Mutating a helical minibinder against a heavy-metal resistance protein

The target, a heavy-metal resistance protein or one domain of it: MKATIFFLYLMCGFCGMAQMDCILGVGGRDNEAIIKVFELTEEQQENLKNWSAEVRVRNDVFKEKAKYLMKQNEESSPEVLIEVSKKYQSYIDSMANNVRLIDKRLLGTFSQAQYDRYLKLCSQLTLRPIYINRSVDEN

The starting binder, 85 residues long: DEEKEEEAEETREKIKKLFRLFRRFMKALDEEEAAIRKMMEGADEDEAKELAEELFILQQVRAVVTPAFFPKLQALLDELSRVSQ

Folding the sequences together gives this model.
């Protein structure tokens, strides 16, 4: 069993039984892995490049705000830290929402074979796949 | 009183330890990612695909850890607030 899979098992136990979304992570550290794992076509790779740039512009602002917020509040009072934690969480949620929207775009370009591979990986990890509009599946 | 002050200081230490643990875990993920990427540089096509799948899985781990951290942090911050009053 690969070390990365072992870490995932530990994290699933740590997080309890809540099922998390199965992301692609467009615009993060994952673009190279996305290309290789899903065997993206040249057109899909160009889309990934452009959409990565789009989401990075938006999320770099949130990332810097989150870093600054935590640095400025290392010694703050408990009541301030409660509000800081809520604000930090809102930045993280905003970044995740931006990525999810772009992930859905890329998944929308997937062939059936690519999407089936995505579903298989999500199932192996016990993660909830991102639903995309495939009208054939929705009766 | 002294008991409340000791309890508050203990809770602050737990918060510091939780941040250190989170940072160390994220650093370990970064190191694993770097190792996988280095192995991919020397890999043939089949090996590179397998390593890319491991990298994809590692990024799922990152996505899970952040939500797990904040409820624990929030609980300690609530405890500290209660003890400090």
């Amino acid at each position: 069993m690969k070390a990365t899979i072992f870490f995932l098992y530990l994290m699933c136990g740590f997080c309890g039984m809540a099922q998390m979304d199965c992301i692609l992570g467009v615009g993060g550290r994952d673009n190279e892995a996305i290309i290789k794992v899903f065997e993206l076509t040249e057109e899909q790779q160009e889309n990934l490049k452009n959409w990565s740039a789009e989401v990075r512009v938006r999320n770099d602002v949130f990332k810097e705000k989150a870093k600054y917020l935590m640095k400025q509040n290392e010694e703050s009072s408990p009541e301030v830290l409660i509000e800081v934690s809520k604000k930090y969480q809102s930045y993280i949620d905003s970044m995740a929402n931006n990525v999810r929207l772009i992930d859905k775009r890329l998944l929308g370009t997937f062939s059936q074979a690519q999407y089936d591979r995505y579903l298989k990986l999500c199932s192996q990890l016990t993660l909830r796949p991102i639903y995309i509009n495939r009208s054939v599946d929705e009766n | 009183d002294e008991e409340k002050e000791e309890e508050a200081e203990e809770t602050r230490e737990k918060i510091k330890k939780l941040f250190r643990l989170f940072r160390r875990f994220m650093k370990a993920l970064d190191e694993e990612e770097a190792a996988i990427r280095k192995m991919m540089e020397g890999a043939d096509e089949d090996e590179a695909k397998e390593l890319a799948e491991e990298l994809f899985i590692l990024q799922q781990v990152r996505a899970v850890v952040t939500p797990a951290f904040f409820p624990k942090l929030q609980a300690l911050l609530d405890e500290l607030s209660r003890v400090s009053q």

The site is largely hydrophobic. Binder helix 2 sets F56 against target L24, F38 and L121, hydrogen-bonds through Q60 to the backbone of target I23, and continues past target I92, Y88 and I82. Helix 1 adds salt bridges to target R29. All structures and outcomes here are computed predictions, untested by experiment.

Trial 1. We begin with Q60W and T66L. Besides its backbone bond, Q60 rests on target L125 and L127, while T66 touches target I92. With both applied, binding is predicted to be reduced, and the starting design remains the current lead. No reliable pose emerges. Tryptophan may be too bulky here, but T66L could also be responsible.

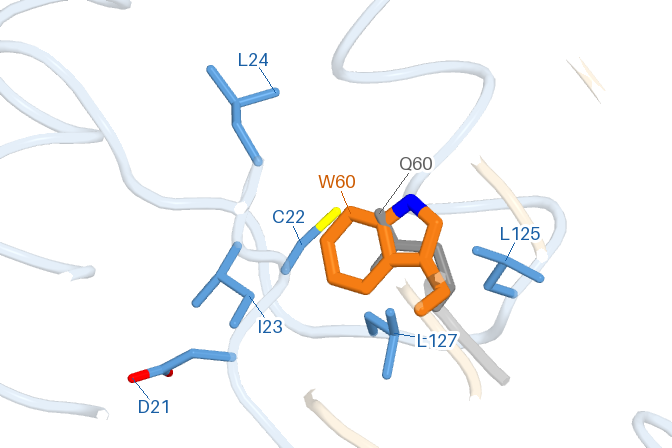
Q60W near target I23, L125 and L127, with the old side chain gray, the new one orange and target residues blue. Only one of the repeated predictions is pictured each time, with dashes for its possible hydrogen bonds; the text goes by what most predictions agree on, which may be fewer bonds.

Trial 2. M40E replaces a helix 1 methionine lying against target K36. If it is made, binding is expected to be better, and this becomes the current lead. E40 only grazes K36, so packing does not explain the gain; a negative charge near the lysine may help.

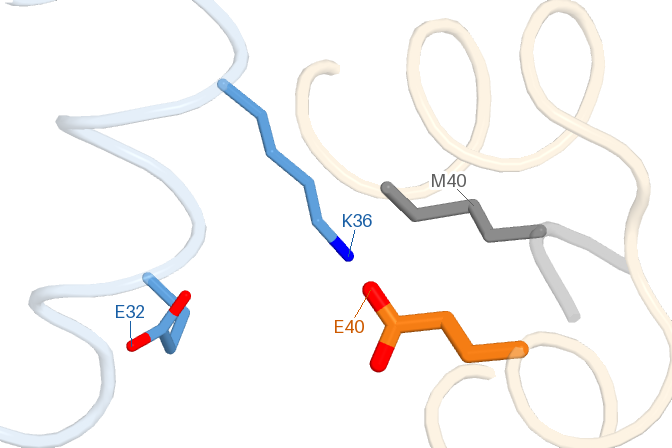
M40E beside target E32 and K36.

Trial 3. A52F is paired with Q60W. A52 sits against target A33 and K36, and Q60 against target I23, L125 and L127. For this variant, predicted binding deteriorates sharply. The binder cannot be placed with confidence, perhaps because one or both large rings crowd the interface.

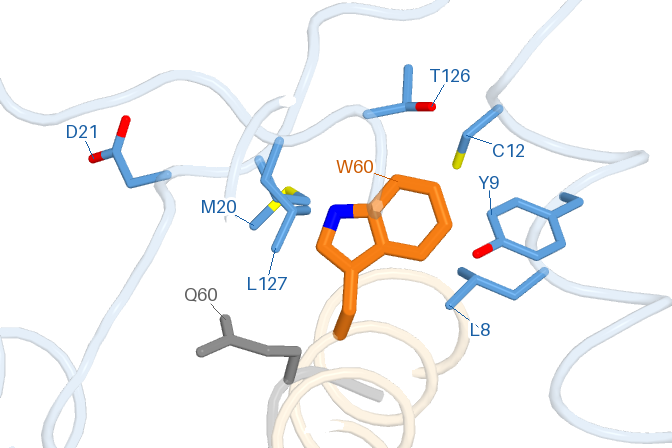
Q60W with target M20, D21, T126 and L127.

Trial 4. D30W and F56Y alter a salt bridge to target R29 and the ring contacting target L24, F38 and L121. This form is predicted to grip the target far less tightly. It has no dependable pose; the lost charge and a hydroxyl in hydrophobic surroundings are both plausible causes.

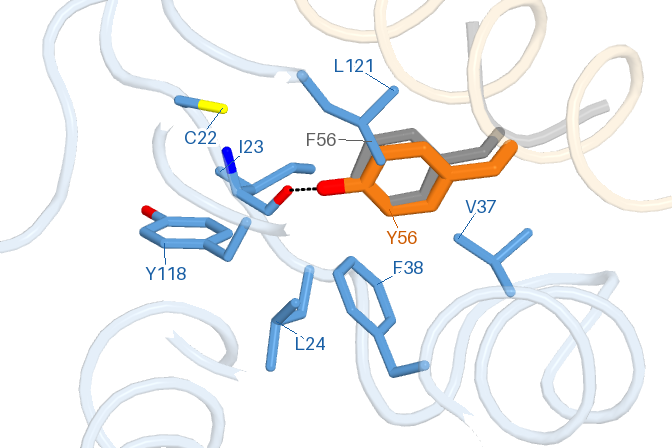
F56Y among target L24, F38, Y118 and L121.

Trial 5. A8K changes a helix 1 residue with no lasting target contact. The binder is expected to bind less avidly than the current lead. K8 finds no partner either. Binder E40 gains a salt bridge to target K36 and binder V64 loses target M11, which leaves the decline without a clear explanation.

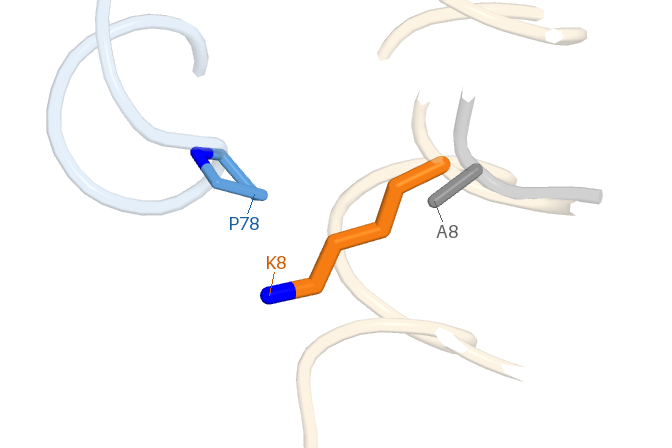
A8K near target P78, with the old binder laid onto the new pose.

Trial 6. E53P and K72G both fall in helix 2, where E53 touches target L121 and K72 brushes target F14. In a word, predicted binding is worse, and by a wide margin. No convincing complex forms. Proline breaks helical hydrogen bonding and glycine loosens the backbone, so either may unsettle the helix.

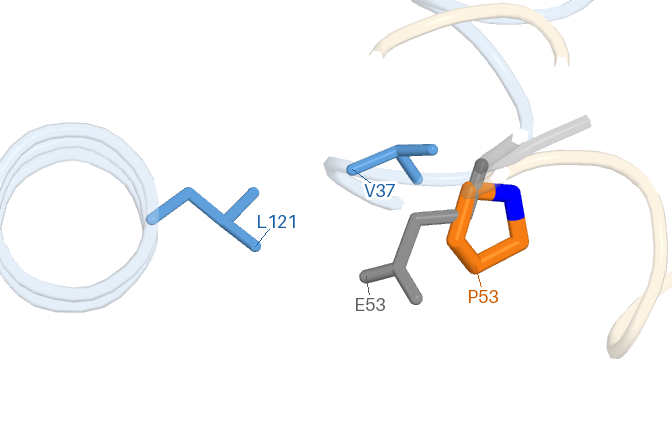
E53P beside target V37 and L121.

Trial 7. I15E, R23N and R62E come together. I15 skims target L81, R23 has no stable partner, and R62 lies against the similarly charged target R29. With these applied, modelled binding is reduced, and the pose is uncertain. R62E should relieve repulsion, but its effect cannot be separated from the other two.

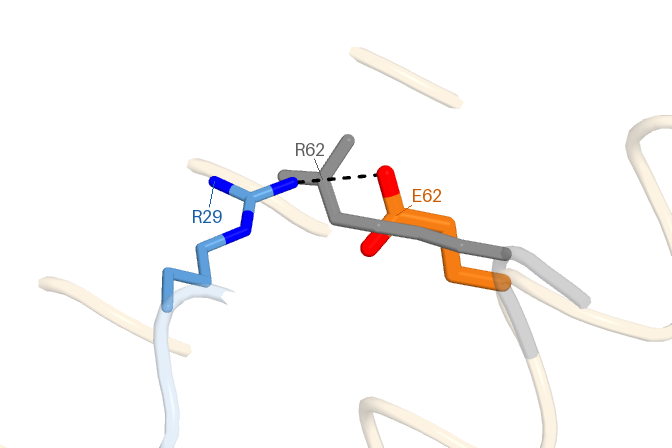
R62E next to target R29.

Trial 8. Next are K16L, F25Q and Q60N. K16 has no regular contact, F25 touches target F7, and Q60 bonds to the target I23 backbone. If all three are made, binding is expected to be far better, and they enter the current lead. L16 meets target P78, Q25 has no steady partner, and the shorter N60 preserves glutamine's bond and packing. Binder R23 now hydrogen-bonds to the backbone of target M70 and N73. Firmer anchoring of helix 1 may explain the gain, though no single mutation can be credited.

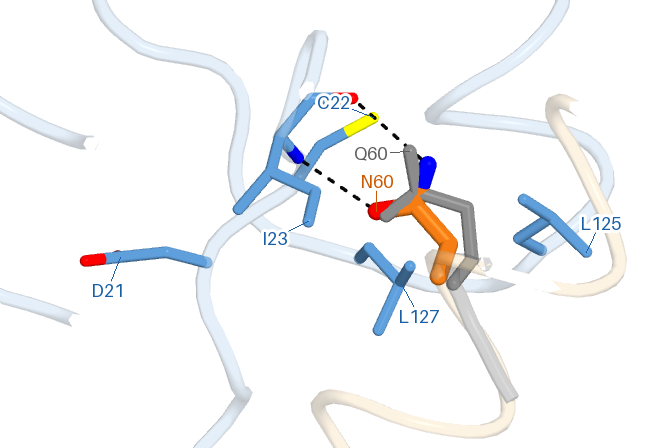
Q60N with target I23, L125 and L127.

Trial 9. K14Q removes a charge from a helix 1 position with no persistent target contact. For this variant, predicted binding is essentially unchanged, and the current lead stands. Q14 also stays off the target, which probably explains the indifference.

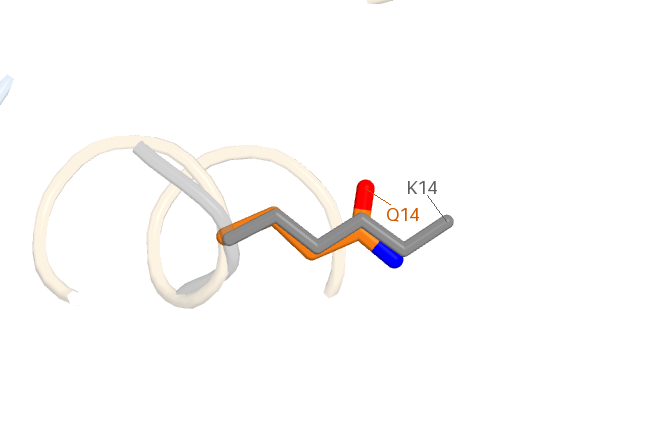
K14Q, with no target residue close enough to draw.

Trial 10. I36T accompanies K49L. I36 has no steady partner; K49 forms a salt bridge with target E39 but sits near the positive target R117. This form is predicted to grip more tightly and becomes the current lead. T36 remains unengaged, while L49 packs against target K36 and V37. The pose shifts, pairing binder E54 with target R128 and bonding binder Q59 to the target L24 backbone. Trading mixed electrostatics for hydrophobic contact may help, though K49L is not tested alone.

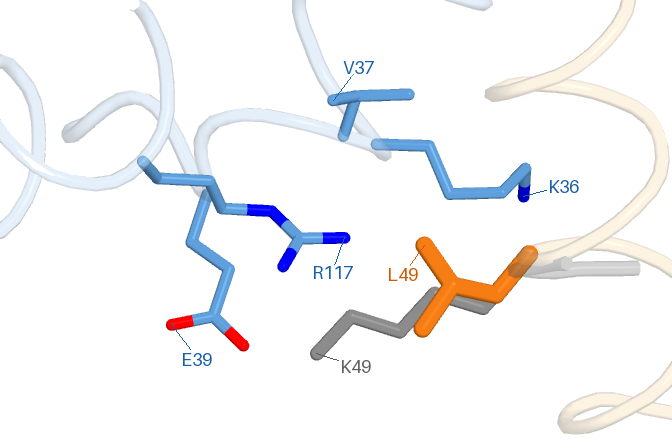
K49L among target K36, V37, E39 and R117.

Trial 11. K72A and Q74T change helix 2. K72 now touches target V136 and pairs with target D137, whereas Q74 has no lasting contact. This binder is expected to bind much less avidly than the current lead. A72 loses both partners, T74 hydrogen-bonds to target S85, and binder R12 loses target P78 and E79. The losses plausibly outweigh the new bond.

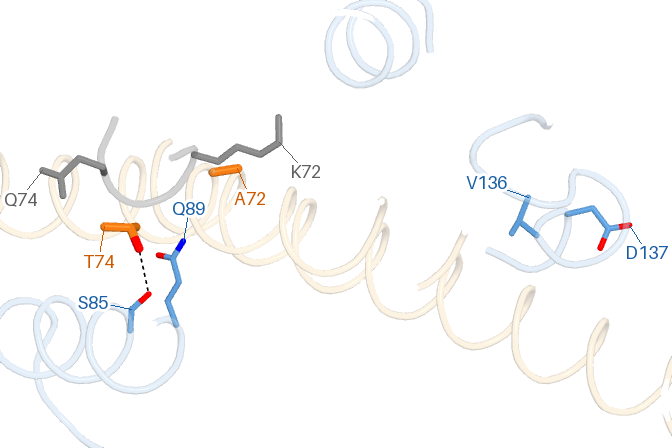
K72A and Q74T with target S85, Q89, V136 and D137.

Trial 12. F70K replaces a ring resting on target Y88, Q89 and I92. In brief, the binding prediction is much worse. K70 forms a salt bridge with target D93, but the pose moves and binder L16 leaves target P78. A charge pair seems a poor substitute for aromatic packing on this patch.

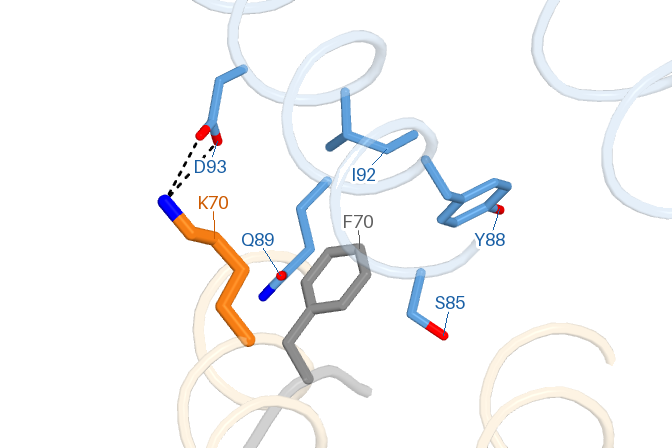
F70K near target Y88, Q89, I92 and D93.

Trial 13. N60V removes an amide that bonds to the target I23 backbone and nestles among target C22, I23 and L125. With it applied, predicted binding is greatly reduced. V60 keeps C22 and L125 but loses I23, and in the shifted pose binder helix 1 gives up contacts with target P78 and M70. Valine's side chain cannot hydrogen-bond, suggesting that this bond helps hold the binder in register.

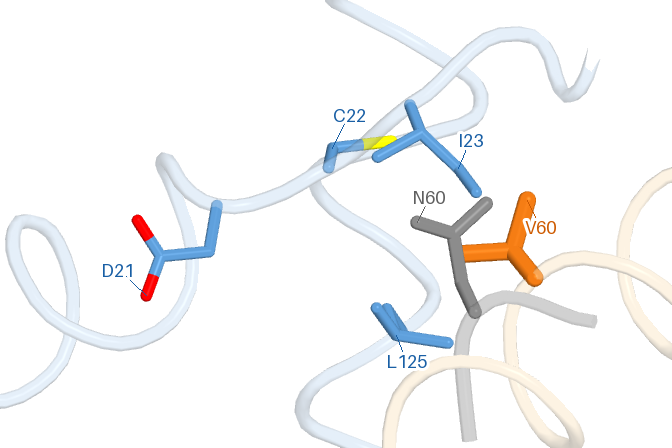
N60V beside target C22, I23 and L125.

Trial 14. F56Y is combined with Q59V. F56 sits among target C22, L24, F38, Y118 and L121, and Q59 bonds to the target L24 backbone. If both are made, binding is expected to be far poorer. Y56 bonds to the target I23 backbone but leaves C22 and Y118, V59 lacks the L24 bond, and the pose shifts. Both tyrosine variants fare badly, hinting that the pocket prefers phenylalanine, although neither isolates it.

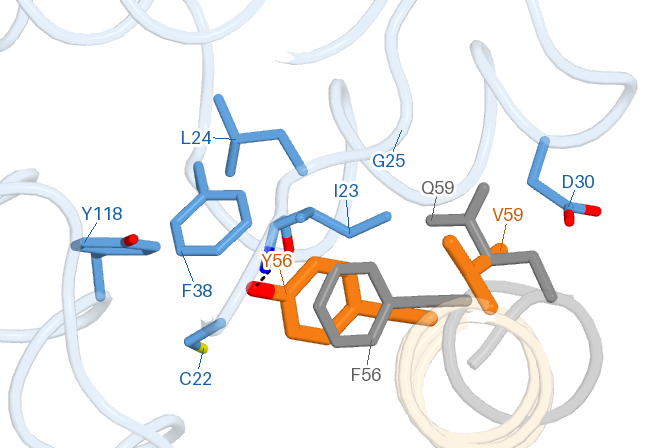
F56Y and Q59V with target I23, L24, F38 and Y118.

Trial 15. L21A joins R23K. L21 lightly touches target S135 and E138, while R23 bonds to the backbone of target M70 and N73. For this variant, modelled binding deteriorates steeply. A21 remains peripheral, and K23 merely brushes target E74. Lysine keeps the charge but probably cannot reproduce the bonds of arginine's branched head; L21A may contribute too.

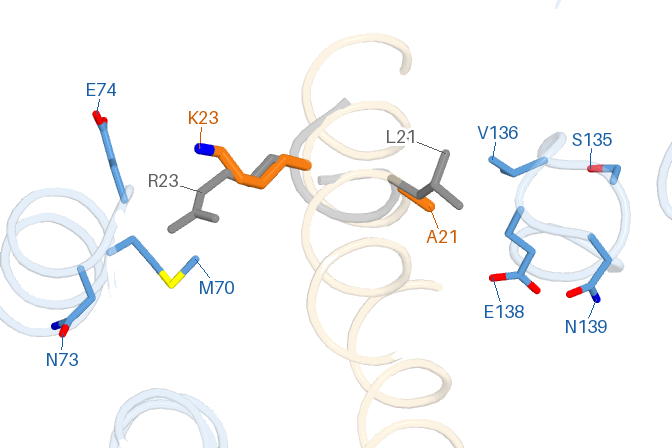
R23K and L21A with target M70, N73, E74, S135 and E138.

Trial 16. L21M, R37A and K72E are made together. L21 grazes target S135 and E138, R37 pairs with target D30 beside target R29, and K72 pairs with target D137. This form is predicted to grip far less tightly. None of the replacements holds a target contact, and the lost salt bridges are a likely cause.

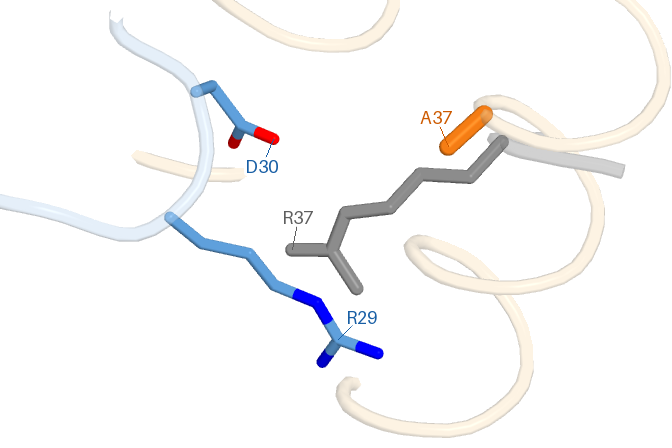
R37A beside target R29 and D30.

Trial 17. L77V and S84I lie toward the end of helix 2, where L77 touches target I82 and S84 has no regular partner. This binder is expected to bind more avidly than the current lead, and replaces it. V77 keeps I82 and I84 stays free, while binder R12 and I15 gain packing against target E79 and I82, respectively. The smaller valine may let helix 1 settle closer, though the two mutations are not separated.

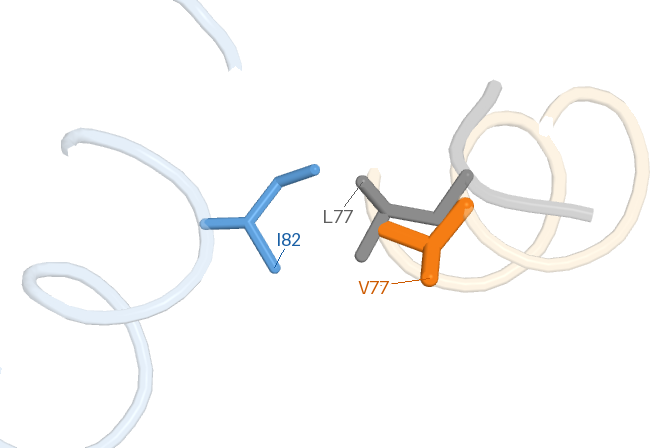
L77V next to target I82.

Trial 18. F70K is made in this new background, where F70 still lies on target Y88, Q89 and I92. In a word, predicted binding is worse. K70 again pairs with target D93 and the pose shifts, this time breaking the salt bridge from binder R12 to target E79. The repeat supports a preference for hydrophobic packing here.

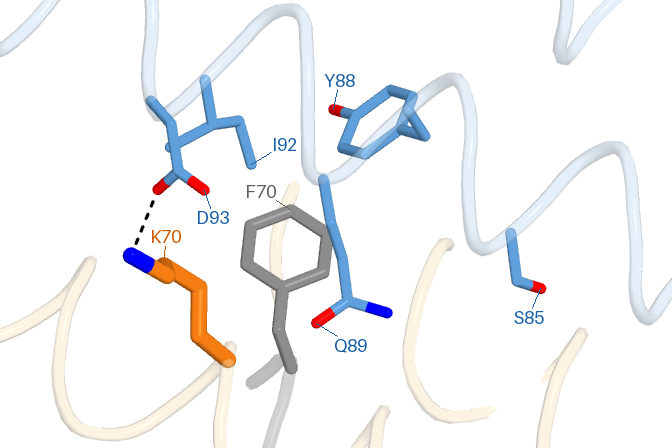
F70K with target Y88, Q89, I92 and D93.

The best design overall comes from trial 17 and carries K16L, F25Q, I36T, M40E, K49L, Q60N, L77V and S84I. Its interface is confidently modelled, and its predicted binding is far better than at the start.

Its sequence: DEEKEEEAEETREKILKLFRLFRRQMKALDEEEAATRKMEEGADEDEALELAEELFILQNVRAVVTPAFFPKLQALVDELSRVIQ

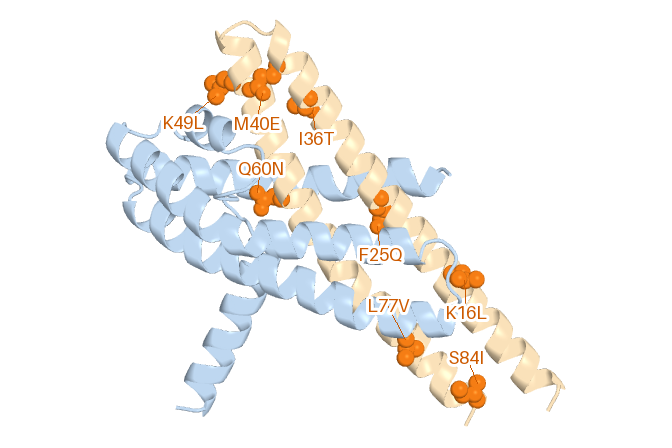
The final complex, with the target pale blue, the binder pale orange and side chains that differ from the start as orange spheres.

The predictions favor hydrophobic packing held in register by hydrogen bonds to the target backbone. The clearest evidence is for phenylalanine at binder position 70, against target Y88 and I92, and an amide at 60, bonded to target I23. Combined mutations also support binder F56 in the pocket around target F38, Q59 at target L24, and R23 at target M70 and N73. Around these, the favored design uses aliphatic side chains at 16, 49 and 77, with salt bridges from binder R12, R37 and E54 to target E79, D30 and R128, respectively.

The predictions disfavor lysine at binder positions 70 and 8 and valine at 60. Less directly, they argue against large rings at 52 or 60, tyrosine at 56, replacing R23 or K72, and putting helix breakers into helix 2.